# Nanobody mutations against a DUF4352 protein

The target is a DUF4352 domain-containing protein from Helcococcus kunzii.

Target sequence: MSGEYLGNRIDFNLKLKNLTRGEKGKKKTLESNQFNEFDKNEEALIFDVDYKLVKYEPEDDRPYLVSDSDFKYFKSDFSEYRSNNYLSIDNNLHAKVYEGGETTGKVGLVIPKDDNGYLVYKDSLWFKIK

Starting nanobody, numbered sequentially along the chain: QVQLVESGGGLVQAGGSLRLSCAASGASISDLDMTWFRQAPGKEREFVAAVQWSDGSTTYLPSVKGRFTISRDNAKNTVYLQMSSLKPEDTAVYYCGGLADVDSESDDLESYWGQGTQVTVSS

Backbone model:
Amino acid sequence: MSGEYLGNRIDFNLKLKNLTRGEKGKKKTLESNQFNEFDKNEEALIFDVDYKLVKYEPEDDRPYLVSDSDFKYFKSDFSEYRSNNYLSIDNNLHAKVYEGGETTGKVGLVIPKDDNGYLVYKDSLWFKIK
Amino acid sequence: QVQLVESGGGLVQAGGSLRLSCAASGASISDLDMTWFRQAPGKEREFVAAVQWSDGSTTYLPSVKGRFTISRDNAKNTVYLQMSSLKPEDTAVYYCGGLADVDSESDDLESYWGQGTQVTVSS
Repeated sequence: MSGEYLGNRIDFNLKLKNLTRGEKGKKKTLESNQFNEFDKNEEALIFDVDYKLVKYEPEDDRPYLVSDSDFKYFKSDFSEYRSNNYLSIDNNLHAKVYEGGETTGKVGLVIPKDDNGYLVYKDSLWFKIK
Repeated sequence: QVQLVESGGGLVQAGGSLRLSCAASGASISDLDMTWFRQAPGKEREFVAAVQWSDGSTTYLPSVKGRFTISRDNAKNTVYLQMSSLKPEDTAVYYCGGLADVDSESDDLESYWGQGTQVTVSS
């Protein structure tokens, strides 16, 4: 897969695993932090990420930040959903990697109930959610 | 192994038309939400159009709505993007994507992407 970060081309492998949503997903986030909050029409989407940085040649040799904040939820009408609630979860995806490096972590998003939309990474990779 | 191969890109003058094709192998497009995205130099990749496998419903980026049409031919396992009334701001690499439904019992999510085809619209 290819993209661009701060004017540099980036090639990476991204794998999403163990996707859980709804009340089961909400329970997982509450087990990680009992103070996570949801509005009444909200639920949770939680999943694991495997990431490998294949090619990244920045001018200043800085590492690439792989972060759960790069994931967004888009509704079935292709509009972004933004919750006022932020999740705190154990082992969240957040790591600096150099070319050839790998990392794993969890991502949790607050999403609307009763919508089968899309998970989006870096505004470019889209995955359909049911 | 699933492969998506885009074709039909090229140089076209403003106001012109172009049809992009995305040929799939290794999976049936009738099981995928098929999408087109584009990326212009110095910009993030952006959604252009999609067609859902389940009911054939289509969605478009507002700036291309009415000018672009996504369609599919299940017999040829191919998705198309018909572009008309092209503008210089439509210049980009166009990527075809196939989005599989997540099975609630699956441990993996699957999305498939092509290598892209260049579209250049001159004024």

Every structure here, and every gain, loss or lack of change in binding, is computed rather than measured.

## CDR3 and CDR2

What happens on mutating glutamate 105 to aspartate in CDR3?

Prediction: Binding is expected to improve, and this variant becomes the working design. The starting nanobody has no reliable modelled placement, and the shorter Asp105 makes no consistent contact with the target, so contacts do not explain the gain.

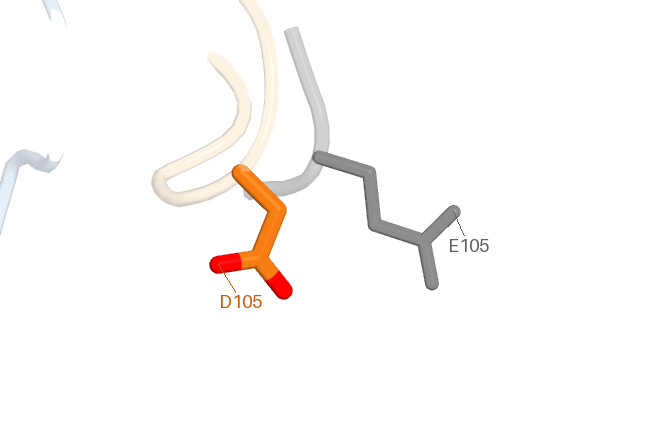
Glutamate 105 to aspartate, with the old binder laid onto the new pose, the old side chain gray and the new one orange; target residues, blue in close-ups, are too distant to appear. In every panel, a dashed line is a polar contact in that particular model; only those that persist from model to model count as bonds in the text.

What follows from mutating glutamine 52 to histidine in CDR2 and leucine 99 to isoleucine in CDR3?

Prediction: Predicted affinity rises sharply, and both mutations are kept. Gln52 only grazes the target, whereas His52 hydrogen-bonds to target Tyr118 and the backbone of Ser76. Leu99 rests against target Tyr118 and Trp126; Ile99 also reaches Phe78, Phe127 and Lys128. Binder Asp33 and Phe37 gain contact with target Tyr118 and Phe78, respectively, and binder Ser104 pairs backbones with target Asn18. Isoleucine's early branching may suit this aromatic patch, but neither mutation is tested alone.

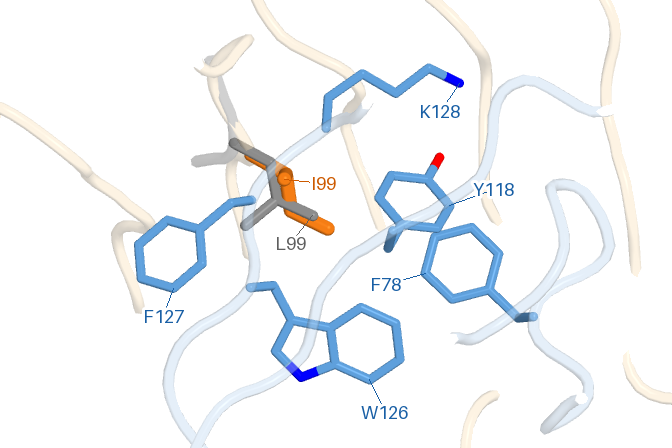
Leucine 99 to isoleucine, with target Phe78, Tyr118, Trp126, Phe127 and Lys128.

## Along CDR3

What is the effect of mutating aspartate 105 to histidine?

Prediction: Predicted binding is essentially unchanged, so aspartate stays. In the working design, Asp105 now lies against target Lys17 and hydrogen-bonds to the Asn18 backbone. His105 does neither, and binder Ser104 and Ser106 lose backbone bonds to target Asn18 and Leu16. A new backbone bond between binder Ser111 and target Trp126 may compensate, or the lost contacts may contribute little.

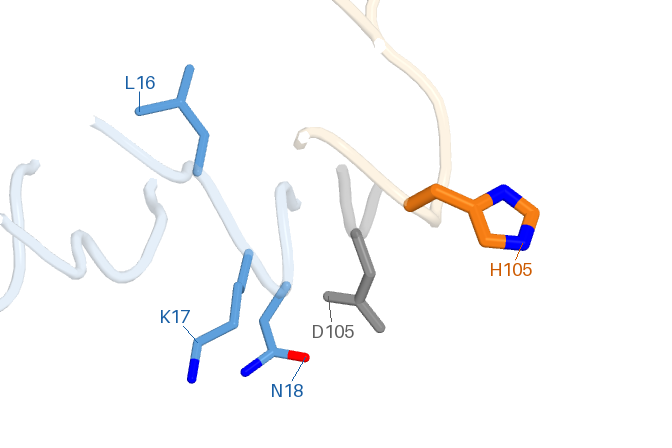
Aspartate 105 to histidine, with target Leu16, Lys17 and Asn18.

How does the design respond to mutating aspartate 101 to tyrosine and serine 111 to threonine?

Prediction: The pair is expected to hurt binding and is dropped. Asp101 touches target Lys128 and forms a salt bridge with Lys130; uncharged Tyr101 merely leans on Lys130. Thr111 retains the hydrogen bond to the target Trp126 backbone but shifts its packing from Trp126 to Leu125, and binder Trp113 loses Trp126 too. Either the missing charge pair or the disturbed packing could be responsible.

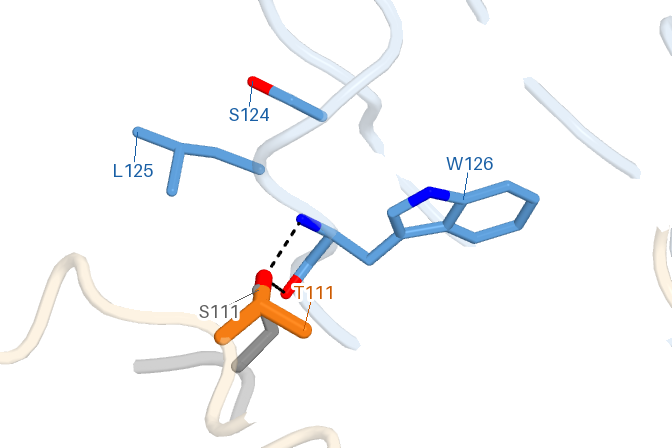
Serine 111 to threonine, with target Ser124, Leu125 and Trp126.

What about mutating aspartate 103 to asparagine and aspartate 105 to asparagine?

Prediction: The calculation shows no real preference, and the working design stands. Position 103 gives up a marginal contact with target Leu19, Asn105 only brushes Lys17 and Asn18, and binder Ser106 loses its backbone bond to target Leu16. Asparagine has roughly aspartate's shape without its charge, suggesting that these charges are dispensable.

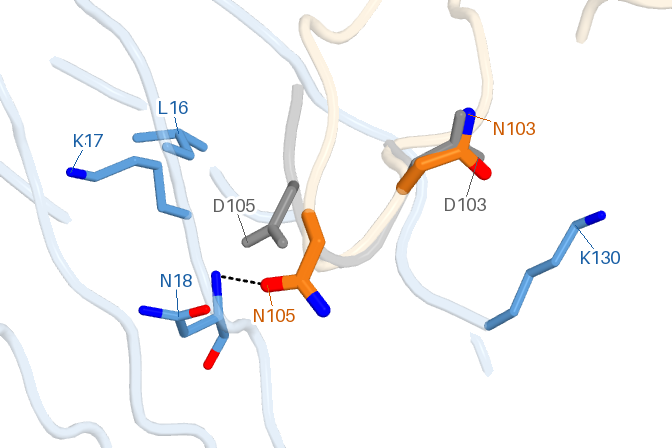
Aspartates 103 and 105 to asparagine, with target Leu16, Lys17, Asn18 and Lys130.

What comes of mutating leucine 109 to isoleucine and glutamate 110 to tyrosine?

Prediction: Predicted affinity holds about level, and neither mutation is adopted. Position 109 loses its faint contact with target Met1. Glu110 skims target Trp126 and Phe127, while Tyr110 settles against Met1 instead. The binder's Ser106 backbone bond disappears again. These appear to be peripheral contacts, exchanged at little cost.

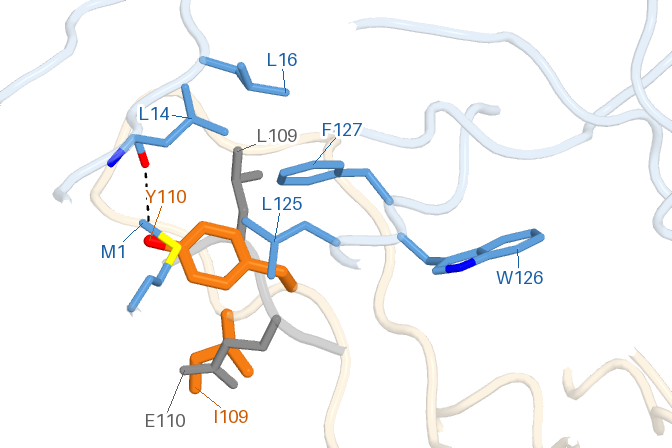
Leucine 109 to isoleucine and glutamate 110 to tyrosine, with target residues including Met1, Trp126 and Phe127.

## Around the target's aromatic residues

How does the variant fare with threonine 35 to isoleucine in CDR1 and serine 104 to glycine in CDR3?

Prediction: It is strongly disfavored by the calculation and is discarded. Ile35 touches target Phe78 as threonine does, but binder Phe37 and Ile99 lose that ring while His52 gains it. Ser104 makes backbone bonds with target Asn18 and Leu19; Gly104 only grazes Leu16 and Leu19. Binder Asp101 also loses target Lys128. Isoleucine's bulk may disrupt the fit around Phe78, and glycine may loosen the loop; their effects cannot be separated.

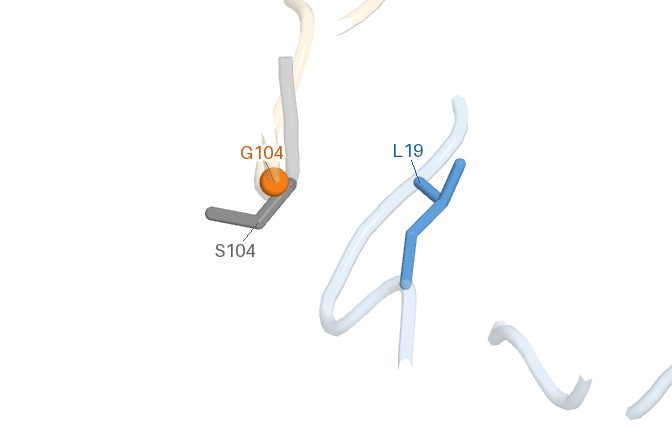
Serine 104 to glycine, with target Leu19.

What results from mutating isoleucine 99 to methionine and serine 111 to phenylalanine?

Prediction: Predicted affinity falls steeply, and the working design is retained. Ile99 nestles among the target's aromatic rings, and Ser111 hydrogen-bonds to the Trp126 backbone. The variant cannot be placed reliably, so its contacts are unknown. Flexible methionine may fill the site poorly, while phenylalanine removes a hydroxyl and could crowd Trp126.

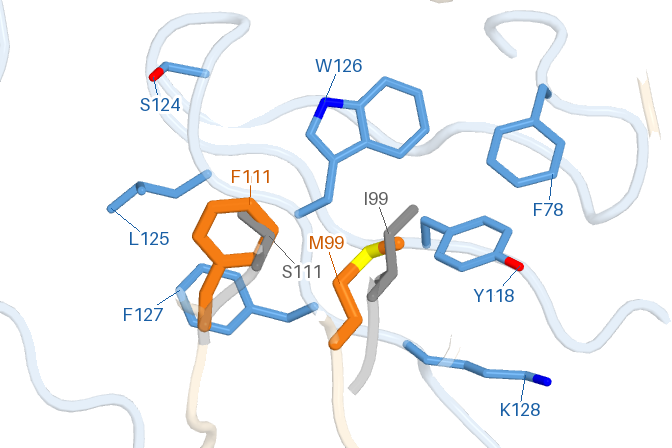
Isoleucine 99 to methionine and serine 111 to phenylalanine, with target residues including Phe78, Tyr118 and Trp126.

What if the mutations are threonine 35 to serine and, in CDR2, alanine 50 to methionine?

Prediction: Together they are predicted to weaken binding greatly and are rejected. Thr35 and Ala50 both sit against target Phe78, and the variant has no dependable binding arrangement. Serine removes a methyl group beside the ring, while methionine may occupy space the ring needs. Either could spoil a close fit.

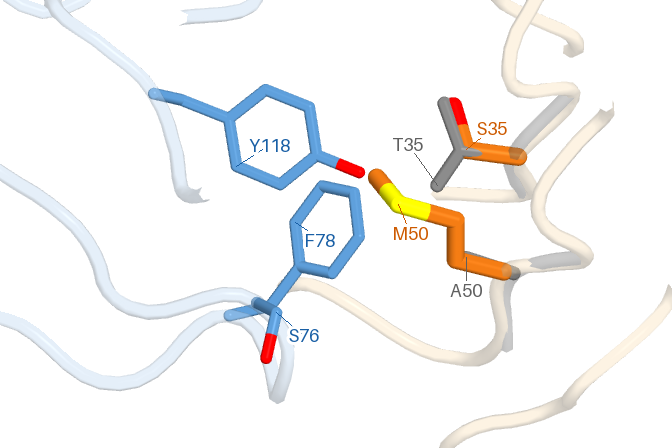
Threonine 35 to serine and alanine 50 to methionine, laid onto the earlier pose beside target Ser76, Phe78 and Tyr118.

What does mutating isoleucine 99 to threonine and aspartate 105 to tyrosine do?

Prediction: Predicted binding is greatly reduced, so both are set aside. No trustworthy model of the complex emerges. Threonine keeps isoleucine's branching but brings a smaller, polar side chain to the aromatic patch. Since position 105, beside target Lys17, tolerates histidine and asparagine, Thr99 is the likelier cause, though Tyr105 is not tested alone.

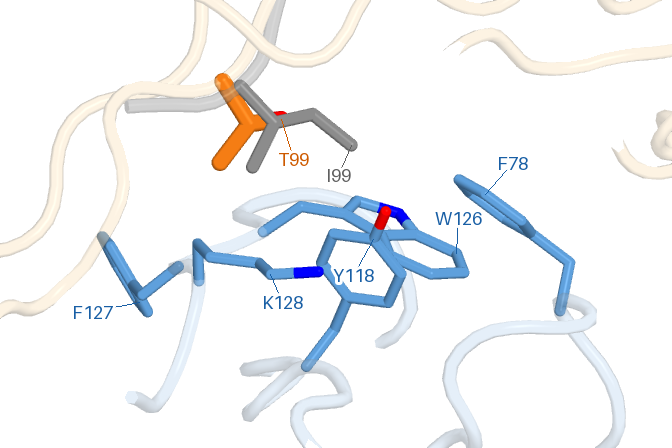
Isoleucine 99 to threonine, laid onto the earlier pose among target Phe78, Tyr118, Trp126, Phe127 and Lys128.

What happens when the only mutation is aspartate 33 to glutamine in CDR1?

Prediction: The calculation heavily disfavors it, and aspartate remains. Asp33 fits against target Tyr118 and Lys128, hydrogen-bonding to the tyrosine and forming a salt bridge with the lysine. With Gln33, the nanobody's placement becomes uncertain. This single mutation isolates the position's importance: glutamine is longer and neutral, so it probably cannot serve both partners.

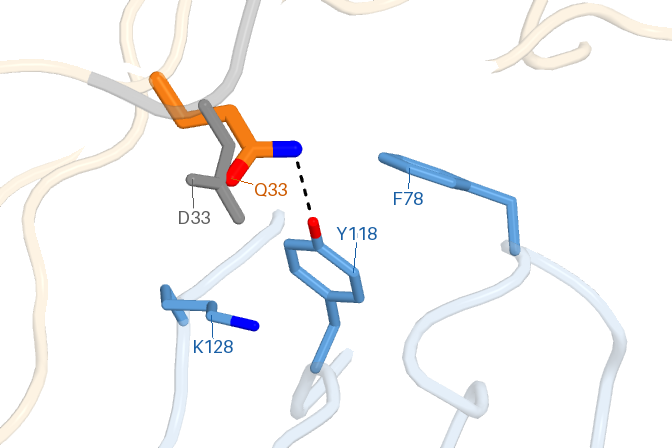
Aspartate 33 to glutamine, with target Phe78, Tyr118 and Lys128.

## CDR2 position 59 and CDR3

How does mutating threonine 59 to tyrosine and glutamate 110 to isoleucine affect the design?

Prediction: Predicted affinity falls, and the pair is not kept. Thr59 contacts target Asp77 and Phe78, but Tyr59 reaches only Asp77. Ile110 turns a glancing contact with target Phe127 into packing. Meanwhile, binder Phe37 loses target Phe78, and binder Ser106 loses its bond to target Leu16. The bulky tyrosine may unsettle the Phe78 site, although Ile110 could contribute.

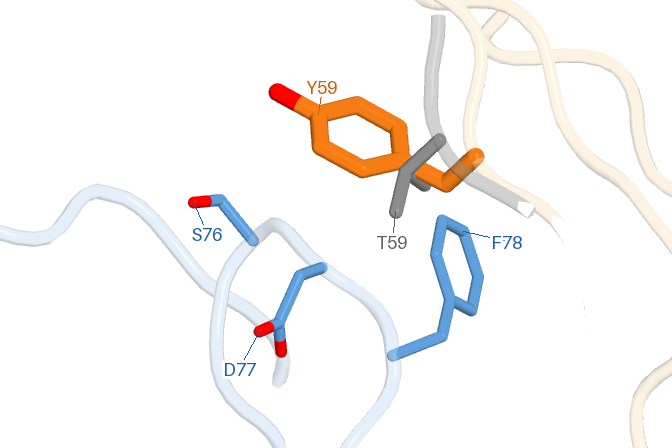
Threonine 59 to tyrosine, with target Ser76, Asp77 and Phe78.

And what of threonine 59 to alanine with aspartate 105 to arginine?

Prediction: No appreciable change in binding is expected, and the working design stays. Ala59 also keeps only target Asp77, suggesting that this position's own contact with Phe78 is expendable. Arg105 finds no lasting partner, and binder Ser104, Ser106 and Asp107 lose target Asn18, Leu16 and Lys15, respectively. Even charge reversal at 105 appears tolerable in this pairing.

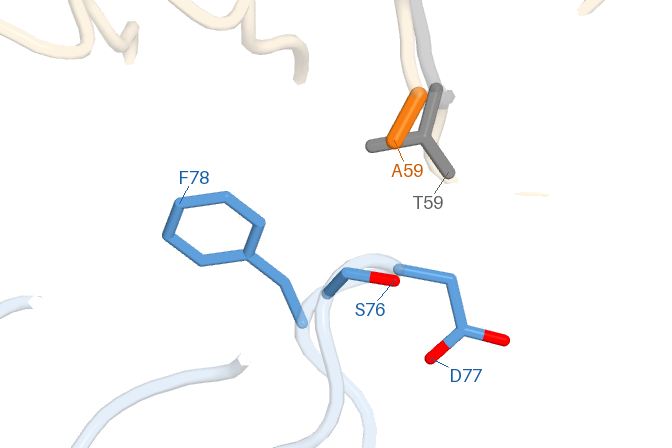
Threonine 59 to alanine, with target Ser76, Asp77 and Phe78.

## CDR3 beside the target's Leu16 and Leu19

What follows from mutating valine 102 to isoleucine and glutamate 110 to arginine?

Prediction: The pair is predicted to strengthen binding and enters the working design. Ile102 preserves valine's backbone bond with target Lys128 and its packing against Phe127 and Ile129, while extending to Leu16 and Leu19. Arg110 lies against target Phe127, which glutamate only skims. The extra carbon at 102 plausibly fills a hydrophobic gap, and arginine can rest along an aromatic ring, but the gain belongs to the pair.

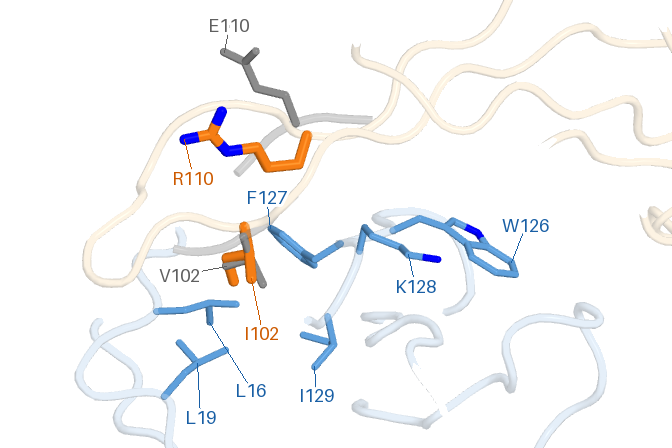
Valine 102 to isoleucine and glutamate 110 to arginine, with target residues including Leu16, Leu19, Phe127 and Ile129.

What is the result of mutating serine 104 to tyrosine and leucine 109 to glutamine?

Prediction: This variant is favored by the calculation, and both mutations are carried forward. Tyr104 trades serine's backbone bond with target Asn18 for packing against Leu19, while Gln109 loosens leucine's contact with target Met1. Binder Asp105 gains a backbone bond with target Leu16. Binder Asp101, Ile102 and Asp107 lose contact with target Lys128, Leu19 and Lys15, respectively. Covering Leu19 with a ring may outweigh these losses, though neither mutation is isolated.

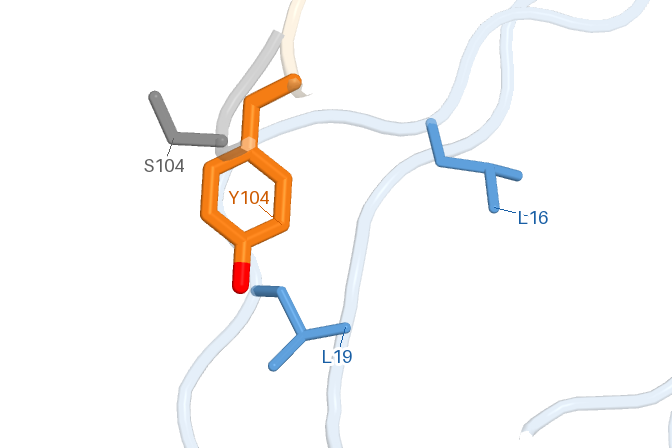
Serine 104 to tyrosine, with target Leu16 and Leu19.

## The whole interface

The best design carries His52, Ile99, Ile102, Tyr104, Asp105, Gln109 and Arg110. Its modelled interface is confident, and its predicted binding is far stronger than that of the starting nanobody.

Final sequence: QVQLVESGGGLVQAGGSLRLSCAASGASISDLDMTWFRQAPGKEREFVAAVHWSDGSTTYLPSVKGRFTISRDNAKNTVYLQMSSLKPEDTAVYYCGGIADIDYDSDDQRSYWGQGTQVTVSS

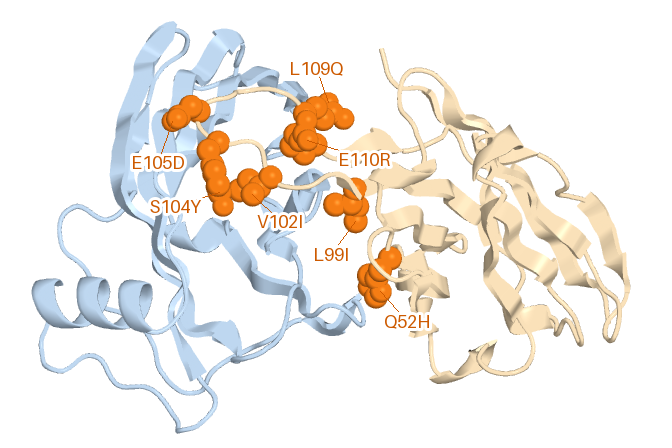
The final complex, with the target pale blue, the binder pale orange and side chains that differ from the start as orange spheres.

The predictions favor a close fit around the target's aromatic patch. Binder Ile99 supplies a branched hydrophobic side chain, compact Thr35 and Ala50 join framework Phe37 and Phe47 around target Phe78, and binder Ser111 and Trp113 meet target Trp126.

They also favor well-placed polar partners: binder Asp33 for target Tyr118 and Lys128, His52 for Tyr118 and the Ser76 backbone, and Asp101 for Lys130. In CDR3, Ala100 and Ile102 pair backbones with target Lys128, while Ile102, Tyr104 and Arg110 cover the nonpolar surface of target Leu16, Leu19, Phe127 and Ile129. Binder positions 103, 105 and 109 appear more permissive.

The clearest thing to avoid is replacing Asp33 with glutamine. On the weaker evidence of paired mutations, the predictions also discourage methionine or threonine at 99, resizing Thr35, glycine at 104, losing the charge at 101, and added bulk at 50, 59 or 111.